# Side-chain changes in a minibinder against elongation factor 1-delta

Target, elongation factor 1-delta: MDIPFQNHECEYGGGEAERIKEQRLQEYAAKKAKKPALIAKSSILLDVKPWDDETDMAKLEECVRSVKVDGLLWGASKLVPVGYGIKKLQINCVVEDDKVGTDLLEEEITKFEDYVQSVDVAAFNKI

Starting binder, 65 residues: GYLMRAKERLIEESMELAQQVPPEQAEVLEELIDRTMEMEDEEHLENYRSFFRQFRDIYEGEQNG

In silico complex, binder last:
């Protein structure tokens, strides 16, 4: 059982030194005015379509997940039937907005020309 | 209040799922947990709940299909 607040933030501003307290208040106000340094990120759901029903979807997923870009995390994925025996890969990821855009993901994923016909953004949510 | 309890519930559910998924996918849920802890309004909470449900539904769909 943990209480994450008590051991990490038990004393604000150092409490004991007047100058340190004043500096910390000014630093906090400046950070709050700039908004906390939470990096802007988004959750993206991608639909990755193969060329046909014979495409090795396990290899397609391996290719997609092999894309390594600073600020990109791959999440859960599944295969979704889209008709005519064809399935698409539906895969979630989280990206840093300033580092990774949907254009970059589409460009990198479509490089796997043997497997990937197209990539579409199925959902986009800021987090 | 309501916001605090809703945050605690989402964090608990996210931590539970993070223990079930592969490590790389767990990092995504850990990011959601960190953001849920720091958010201060209900609009962000609804976005985070939507993200969690989307993630969970995808993961569970893989396990069933």
């Amino acid at each position: 059982m943990d209480i994450p607040f008590q051991n990490h933030e038990c004393e604000y501003g150092g409490g004991e030194a007047e100058r340190i307290k004043e500096q910390r208040l000014q630093e906090y106000a400046a950070k709050k005015a700039k908004k906390p340094a939470l990096i802007a990120k988004s959750s993206i759901l991608l639909d990755v379509k193969p060329w046909d029903d014979e495409t090795d979807m396990a290899k397609l997923e391996e290719c997609v997940r092999s894309v390594k870009v600073d600020g990109l995390l791959w999440g859960a994925s599944k295969l979704v039937p889209v008709g005519y025996g064809i399935k698409k890969l539906q895969i979630n990821c989280v990206v840093e907005d300033d580092k990774v855009g949907t254009d970059l993901l589409e460009e990198e994923i479509t490089k796997f020309e043997d497997y990937v016909q197209s990539v579409d953004v199925a959902a986009f949510n800021k987090i | 209040g309501y916001l605090m309890r809703a945050k605690e519930r989402l964090i608990e559910e996210s931590m539970e799922l993070a223990q079930q998924v592969p490590p790389e996918q767990a990092e995504v849920l850990e990011e959601l947990i960190d953001r849920t802890m720091e958010m201060e309004d209900e609009e962000h909470l609804e976005n985070y709940r939507s993200f969690f449900r989307q993630f969970r539904d995808i993961y569970e769909g893989e396990q069933n299909g």

The site lies mostly on the target's β-strands. Binder helix 2 meets target Leu38, Lys41 and Leu73, while helix 3 covers target Ser43, Leu45, Gly75 through Lys78, Val94 and Ile127.

All structures and effects on binding here are a prediction model's presumably reasonable guesses, not measurements. Each variant is made from the best design so far, the incumbent, and compared with it.

## Glycine 61 to glutamate

Q: Does changing glycine 61 to glutamate compromise binding?

A: No, it is predicted to match the incumbent. Binder Gly61 only grazes target Lys78, whereas glutamate rests against it and forms a salt bridge. The cost of stripping water from both charges may offset their attraction. The change is not kept.

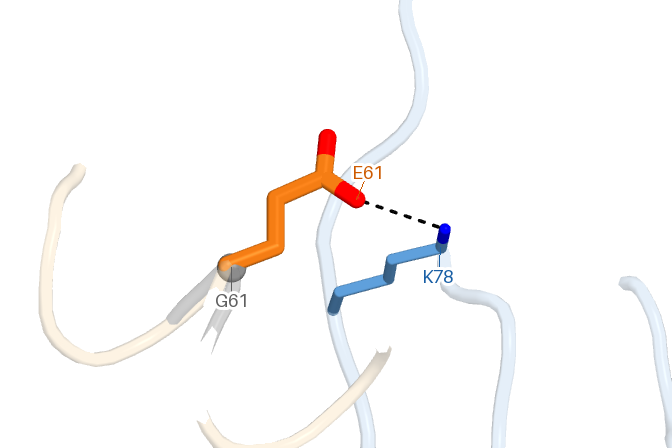
Glycine 61 to glutamate near target Lys78, with the old residue gray, the new orange and the target blue. Here and below, any dashes link polar atoms that lie close in one sampled model; the discussion ignores those that don't recur across predictions.

## Glutamate 27 to tryptophan, isoleucine 58 to tyrosine

Q: Is the variant with glutamate 27 to tryptophan and isoleucine 58 to tyrosine a stronger binder?

A: No, it is predicted to be far weaker. The original residues meet target Leu73 and Ala76 through Lys78, respectively, and the variant cannot be placed reliably. Either bulky ring might crowd the interface.

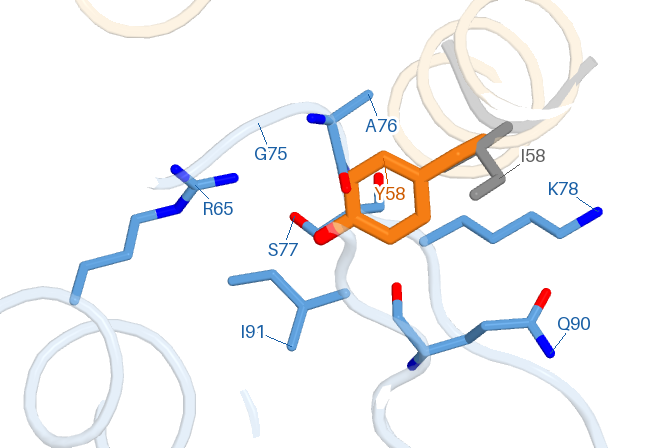
Isoleucine 58 to tyrosine, with target Gly75 through Lys78.

## Phenylalanine 55 to proline

Q: Does changing phenylalanine 55 to proline improve binding?

A: No, predicted binding is worse. Binder Phe55 lies over target Gly75 and Ala76, and with proline the pose is uncertain. Lacking a backbone amide hydrogen, proline probably disrupts helix 3.

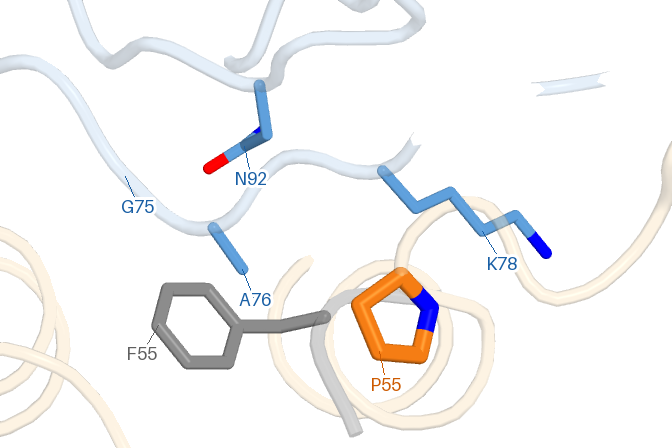
Phenylalanine 55 to proline, with target Gly75, Ala76 and Asn92.

## Valine 28 to aspartate, glutamine 54 to methionine

Q: Do valine 28 to aspartate and glutamine 54 to methionine compromise binding?

A: Yes, the predicted loss is large. Binder Val28 touches target Leu73 and binder Gln54 touches target Leu45, but the variant has no dependable pose. A charge against leucine is a plausible cause, though neither change is tested alone.

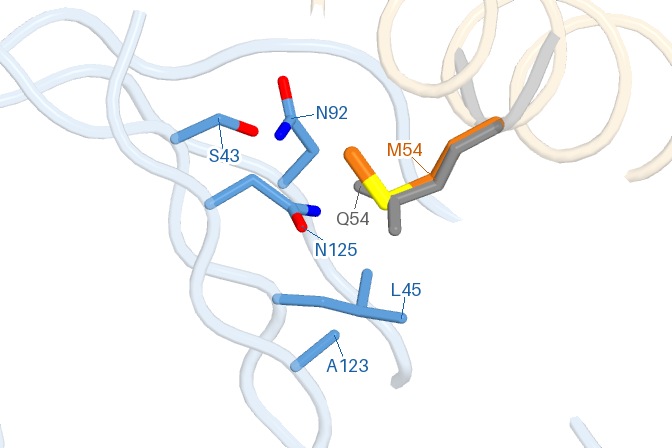
Glutamine 54 to methionine, with target Ser43, Leu45 and Asn92.

## Isoleucine 58 to phenylalanine

Q: Is the isoleucine 58 to phenylalanine variant a stronger binder?

A: No, it is modelled as weaker. Isoleucine sits against target Ala76 through Lys78, while the phenylalanine's placement is unresolved. A rigid ring may fit poorly along this strand.

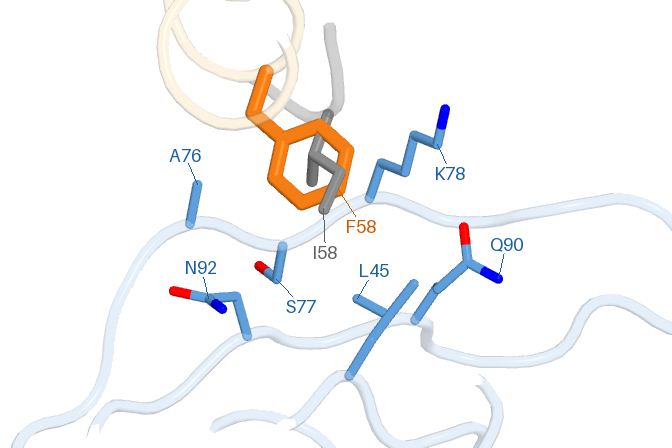
Isoleucine 58 to phenylalanine, with target Leu45 and Ala76 through Lys78.

## Valine 28 to asparagine, phenylalanine 51 to glutamine

Q: Do valine 28 to asparagine and phenylalanine 51 to glutamine improve binding?

A: No, predicted binding falls sharply. The valine covers target Leu73, and the phenylalanine covers target Ser43, Val94 and Ile127. No trustworthy pose emerges with the two amides, which presumably suit these largely nonpolar patches poorly.

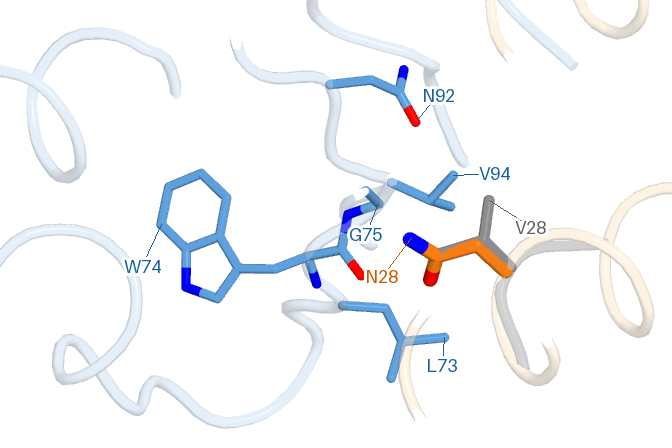
Valine 28 to asparagine, with target Leu73, Trp74 and Gly75.

## Valine 28 to isoleucine, isoleucine 58 to glutamine

Q: Do valine 28 to isoleucine and isoleucine 58 to glutamine compromise binding?

A: Yes, computed binding is weaker. The new contacts are uncertain, so the cause could be extra bulk beside target Leu73, a polar group beside target Ala76 through Lys78, or both.

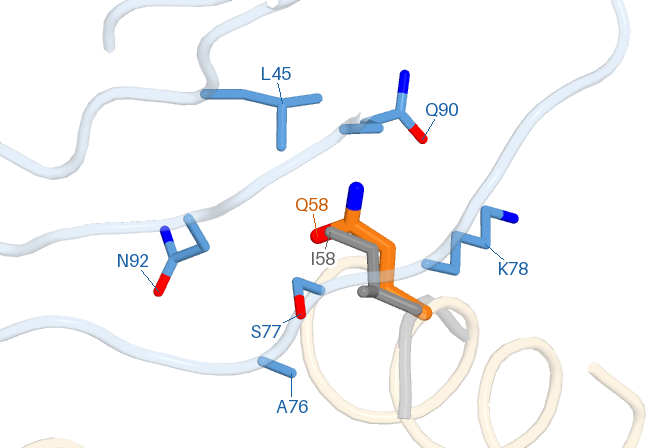
Isoleucine 58 to glutamine, with target Ala76 through Lys78 and Gln90.

## Glutamate 27 to tryptophan, isoleucine 58 to tryptophan

Q: Do glutamate 27 to tryptophan and isoleucine 58 to tryptophan make a stronger binder?

A: No, it is expected to be weaker. Large rings replace the side chains facing target Leu73 and Ala76 through Lys78, and the pose becomes doubtful. Every aromatic tried at binder position 58 accompanies a loss, although binder Trp27 may contribute here.

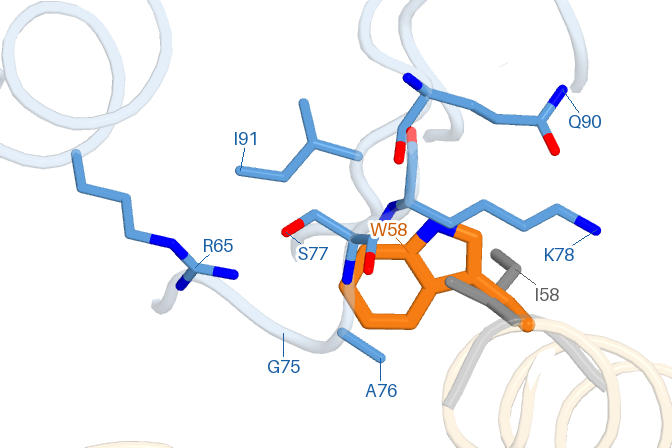
Isoleucine 58 to tryptophan, with target Gly75 through Lys78.

## Glutamine 54 to leucine, aspartate 57 to glutamine

Q: Do glutamine 54 to leucine and aspartate 57 to glutamine help binding?

A: No, modelled binding worsens. Binder Gln54 meets target Leu45, and binder Asp57 brushes target Lys78. Leucine looks a natural partner for leucine, but with no reliable pose, the contacts leave this loss unexplained.

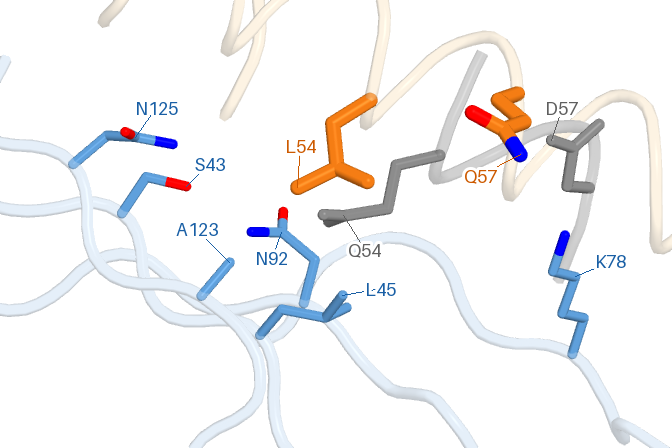
Glutamine 54 to leucine and aspartate 57 to glutamine, with target Leu45, Lys78 and Asn92.

## Tyrosine 48 to phenylalanine, phenylalanine 55 to leucine

Q: Do tyrosine 48 to phenylalanine and phenylalanine 55 to leucine compromise binding?

A: No, predicted binding is about equal, and the starting design remains the incumbent. Binder position 48 keeps target Ile127, while position 55 trades target Gly75 and Ala76 for Leu45 and Asn92. The pose shifts: binder Phe51 leaves target Val94 and Ile127, and gains elsewhere, including binder Leu32 against target Ile127, may compensate.

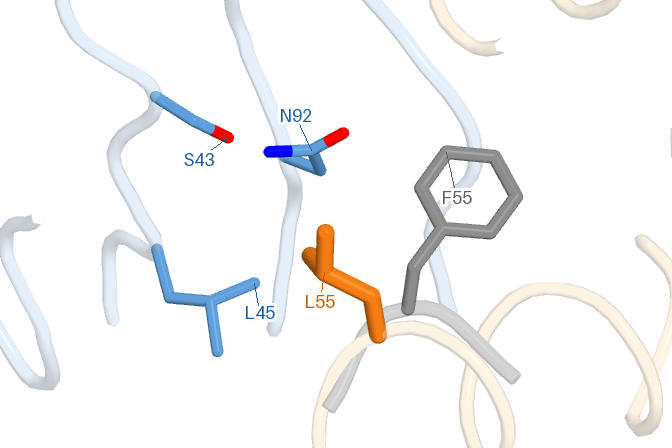
Phenylalanine 55 to leucine, with target Ser43, Leu45 and Asn92.

## Isoleucine 58 to methionine

Q: Is the isoleucine 58 to methionine variant a stronger binder?

A: Yes, it is predicted to be far stronger and becomes the incumbent. Methionine keeps target Ala76 through Lys78 and also reaches Leu45, Gln90 and Ile91. Its flexible, unbranched chain probably enters space that branched or ringed side chains fit poorly. Elsewhere, binder Ile11 meets target Leu25 and binder Glu12 forms a salt bridge with target Lys21, while binder Phe51 loses target Val94 and Ile127.

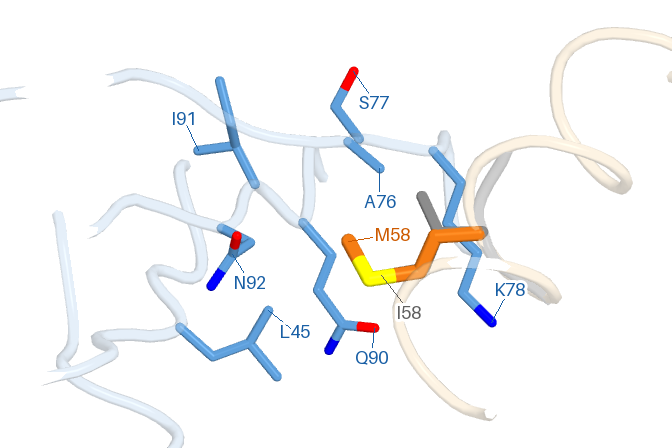
Isoleucine 58 to methionine, with target Leu45, Ala76 through Lys78, Gln90 and Ile91.

## Methionine 37 to isoleucine, methionine 58 to leucine

Q: Do methionine 37 to isoleucine and methionine 58 to leucine improve binding?

A: No, computed binding drops. Binder position 37 keeps target Tyr28 but loses Ala29, and binder position 58 exchanges target Ile91 for Asn92. Binder Glu24 also lets go of target Leu73 and Trp74. Either change could be responsible.

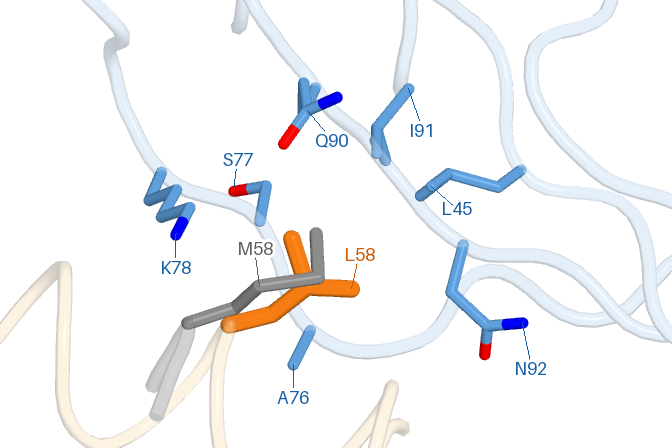
Methionine 58 to leucine, with target Leu45, Ile91 and Asn92.

## Leucine 3 to isoleucine, methionine 58 to isoleucine

Q: Do leucine 3 to isoleucine and methionine 58 to isoleucine compromise binding?

A: Yes, severely, in the prediction. Binder position 3 has no lasting target contact either way. Position 58 gives up target Leu45, Gln90 and Ile91, and binder helix 1 loses target Lys21 and Leu25. This reverses the earlier gain, making position 58 the likely cause.

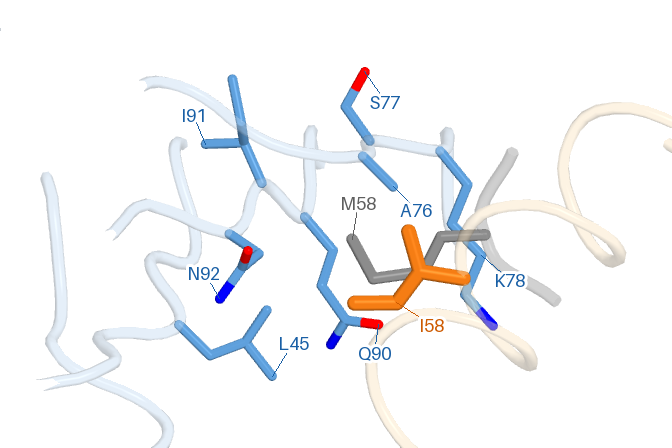
Methionine 58 to isoleucine, with target Leu45, Gln90 and Ile91.

## Glutamate 62 to phenylalanine

Q: Is the glutamate 62 to phenylalanine variant a stronger binder?

A: No, it is predicted to be weaker. The change removes a negative charge near the target's own Glu61, but the ring only skims that residue and target Ser77 and Lys78. Binder helix 1 also loses target Lys21 and Leu25, which may outweigh any relief from repulsion.

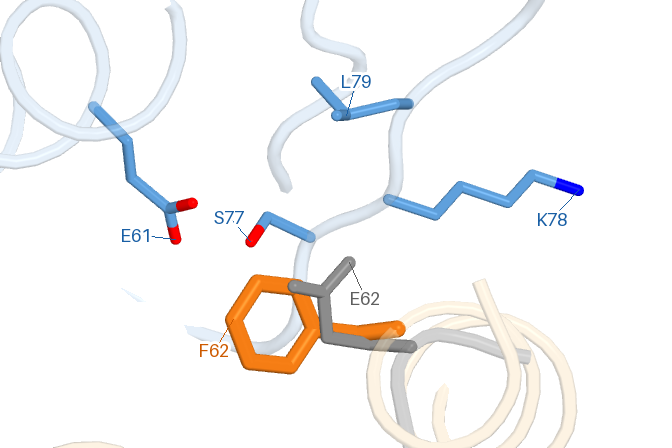
Glutamate 62 to phenylalanine, with target Glu61, Ser77 and Lys78.

## Glycine 61 to glutamate, glycine 65 to glutamine

Q: Do glycine 61 to glutamate and glycine 65 to glutamine improve binding?

A: Yes, predicted binding goes up, and both are carried forward. Neither glycine holds a steady target contact. Now binder Glu61 forms a salt bridge with target Lys78, and binder Gln65 lightly touches target Leu79. The glutamate alone is neutral in the starting design, so the gain may depend on binder Gln65 or on having Met58 in place.

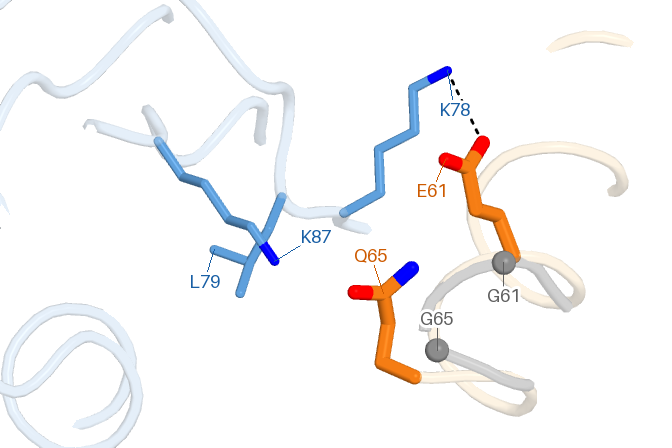
Glycine 61 to glutamate and glycine 65 to glutamine, with target Lys78 and Leu79.

## Methionine 58 to leucine

Q: Does changing methionine 58 to leucine alone compromise binding?

A: Yes, modelled binding is far worse. Leucine retains methionine's partners except target Ile91, and binder Glu24 slips off target Leu73. Such modest differences hardly explain so large a loss, but the branched shape may fit less snugly.

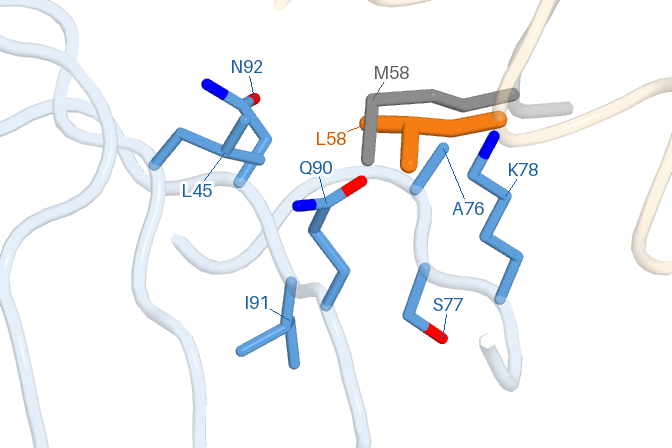
Methionine 58 to leucine, with target Ala76 through Lys78 and Ile91.

## Phenylalanine 55 to glutamine

Q: Is the phenylalanine 55 to glutamine variant a stronger binder?

A: No, it is predicted to be equivalent and is not kept. Ring packing over target Gly75 and Ala76 gives way to hydrogen bonds with target Asn92 and the Ala76 backbone, apparently an even trade. Binder Gln25 gains target Ala76, while binder Met58 loses target Ile91, suggesting that this contact alone does not explain methionine's advantage.

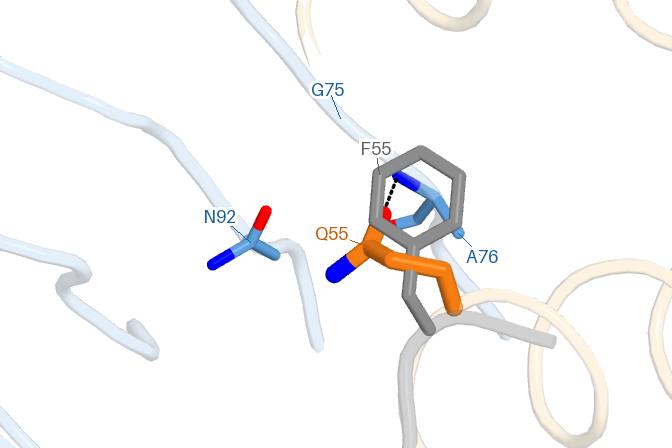
Phenylalanine 55 to glutamine, with target Gly75, Ala76 and Asn92.

## Tyrosine 48 to isoleucine, glutamate 62 to serine

Q: Do tyrosine 48 to isoleucine and glutamate 62 to serine help binding?

A: Yes, computed binding improves, and this variant becomes the incumbent. Binder Ile48 keeps the contact with target Ile127. Binder Ser62 eases off target Ser77 and removes the like charge near target Glu61. Binder Glu31, Met39 and His44 gain target Leu73, Leu38 and Lys126, respectively, while binder Glu24 leaves target Leu73 and Trp74. Reduced repulsion or resettled packing could explain the gain, but the two changes cannot be separated.

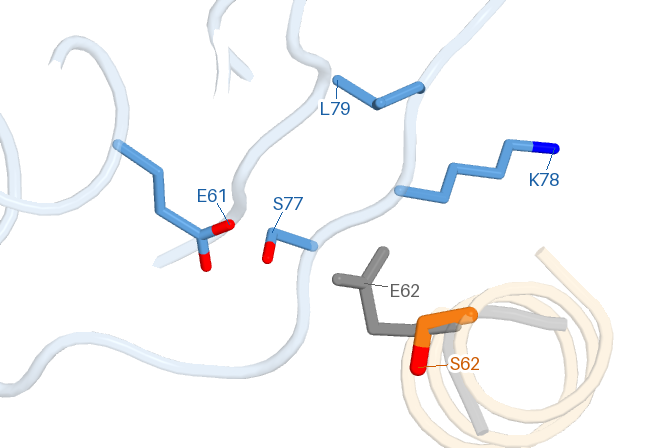
Glutamate 62 to serine, with target Glu61 and Ser77.

## Histidine 44 to arginine

Q: Does changing histidine 44 to arginine compromise binding?

A: No, it is predicted to match the incumbent, which stays. Both side chains lie against target Lys126 and Ile127. Arginine adds a hydrogen bond to the Ile127 backbone but brings positive charge near Lys126, and these effects may cancel.

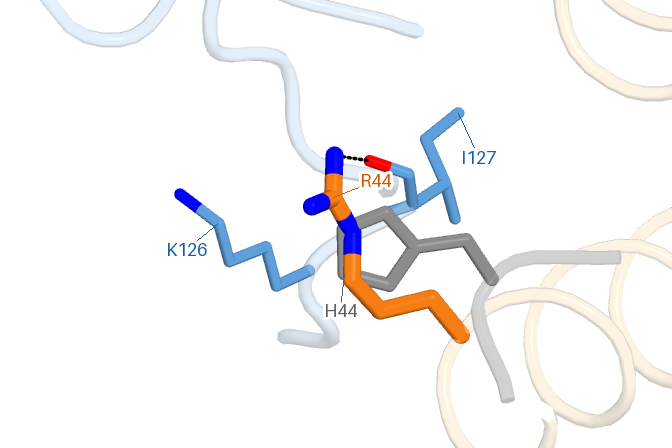
Histidine 44 to arginine, with target Lys126 and Ile127.

## What this target wants from a binder

The best design overall is predicted to bind far better than the start. It carries tyrosine 48 to isoleucine, isoleucine 58 to methionine, glycine 61 to glutamate, glutamate 62 to serine and glycine 65 to glutamine, and its interface is modelled with confidence.

Final binder: GYLMRAKERLIEESMELAQQVPPEQAEVLEELIDRTMEMEDEEHLENIRSFFRQFRDMYEESQNQ

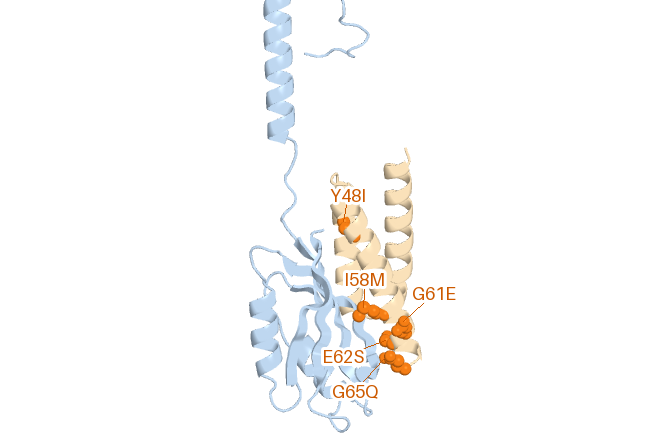
The final complex, with the target pale blue, the binder pale orange and side chains that differ from the start as orange spheres.

Above all, the predictions favor flexible, unbranched methionine at binder position 58, reaching target Leu45, Ala76 through Lys78, Gln90 and Ile91. They also favor nonpolar binder Val28 against target Leu73, Ile48 against target Ile127 and Phe51 against target Val94, though that evidence comes from paired changes. Binder position 55 tolerates either nonpolar packing or a hydrogen-bonding glutamine.

Around this core, the favored design sets binder Glu24 against target Arg65 and Lys68, Glu31 against target Lys41 and Glu61 against target Lys78. Binder Arg35, Asn47 and Gln65 hydrogen-bond to the target's backbone, binder Gln54 bonds to target Asn92, and binder position 62 is small and neutral.

The predictions disfavor rings or branched side chains at binder position 58, proline at 55 and phenylalanine at 62. Less certainly, they argue against tryptophan at 27 and polar residues at 28 or 51.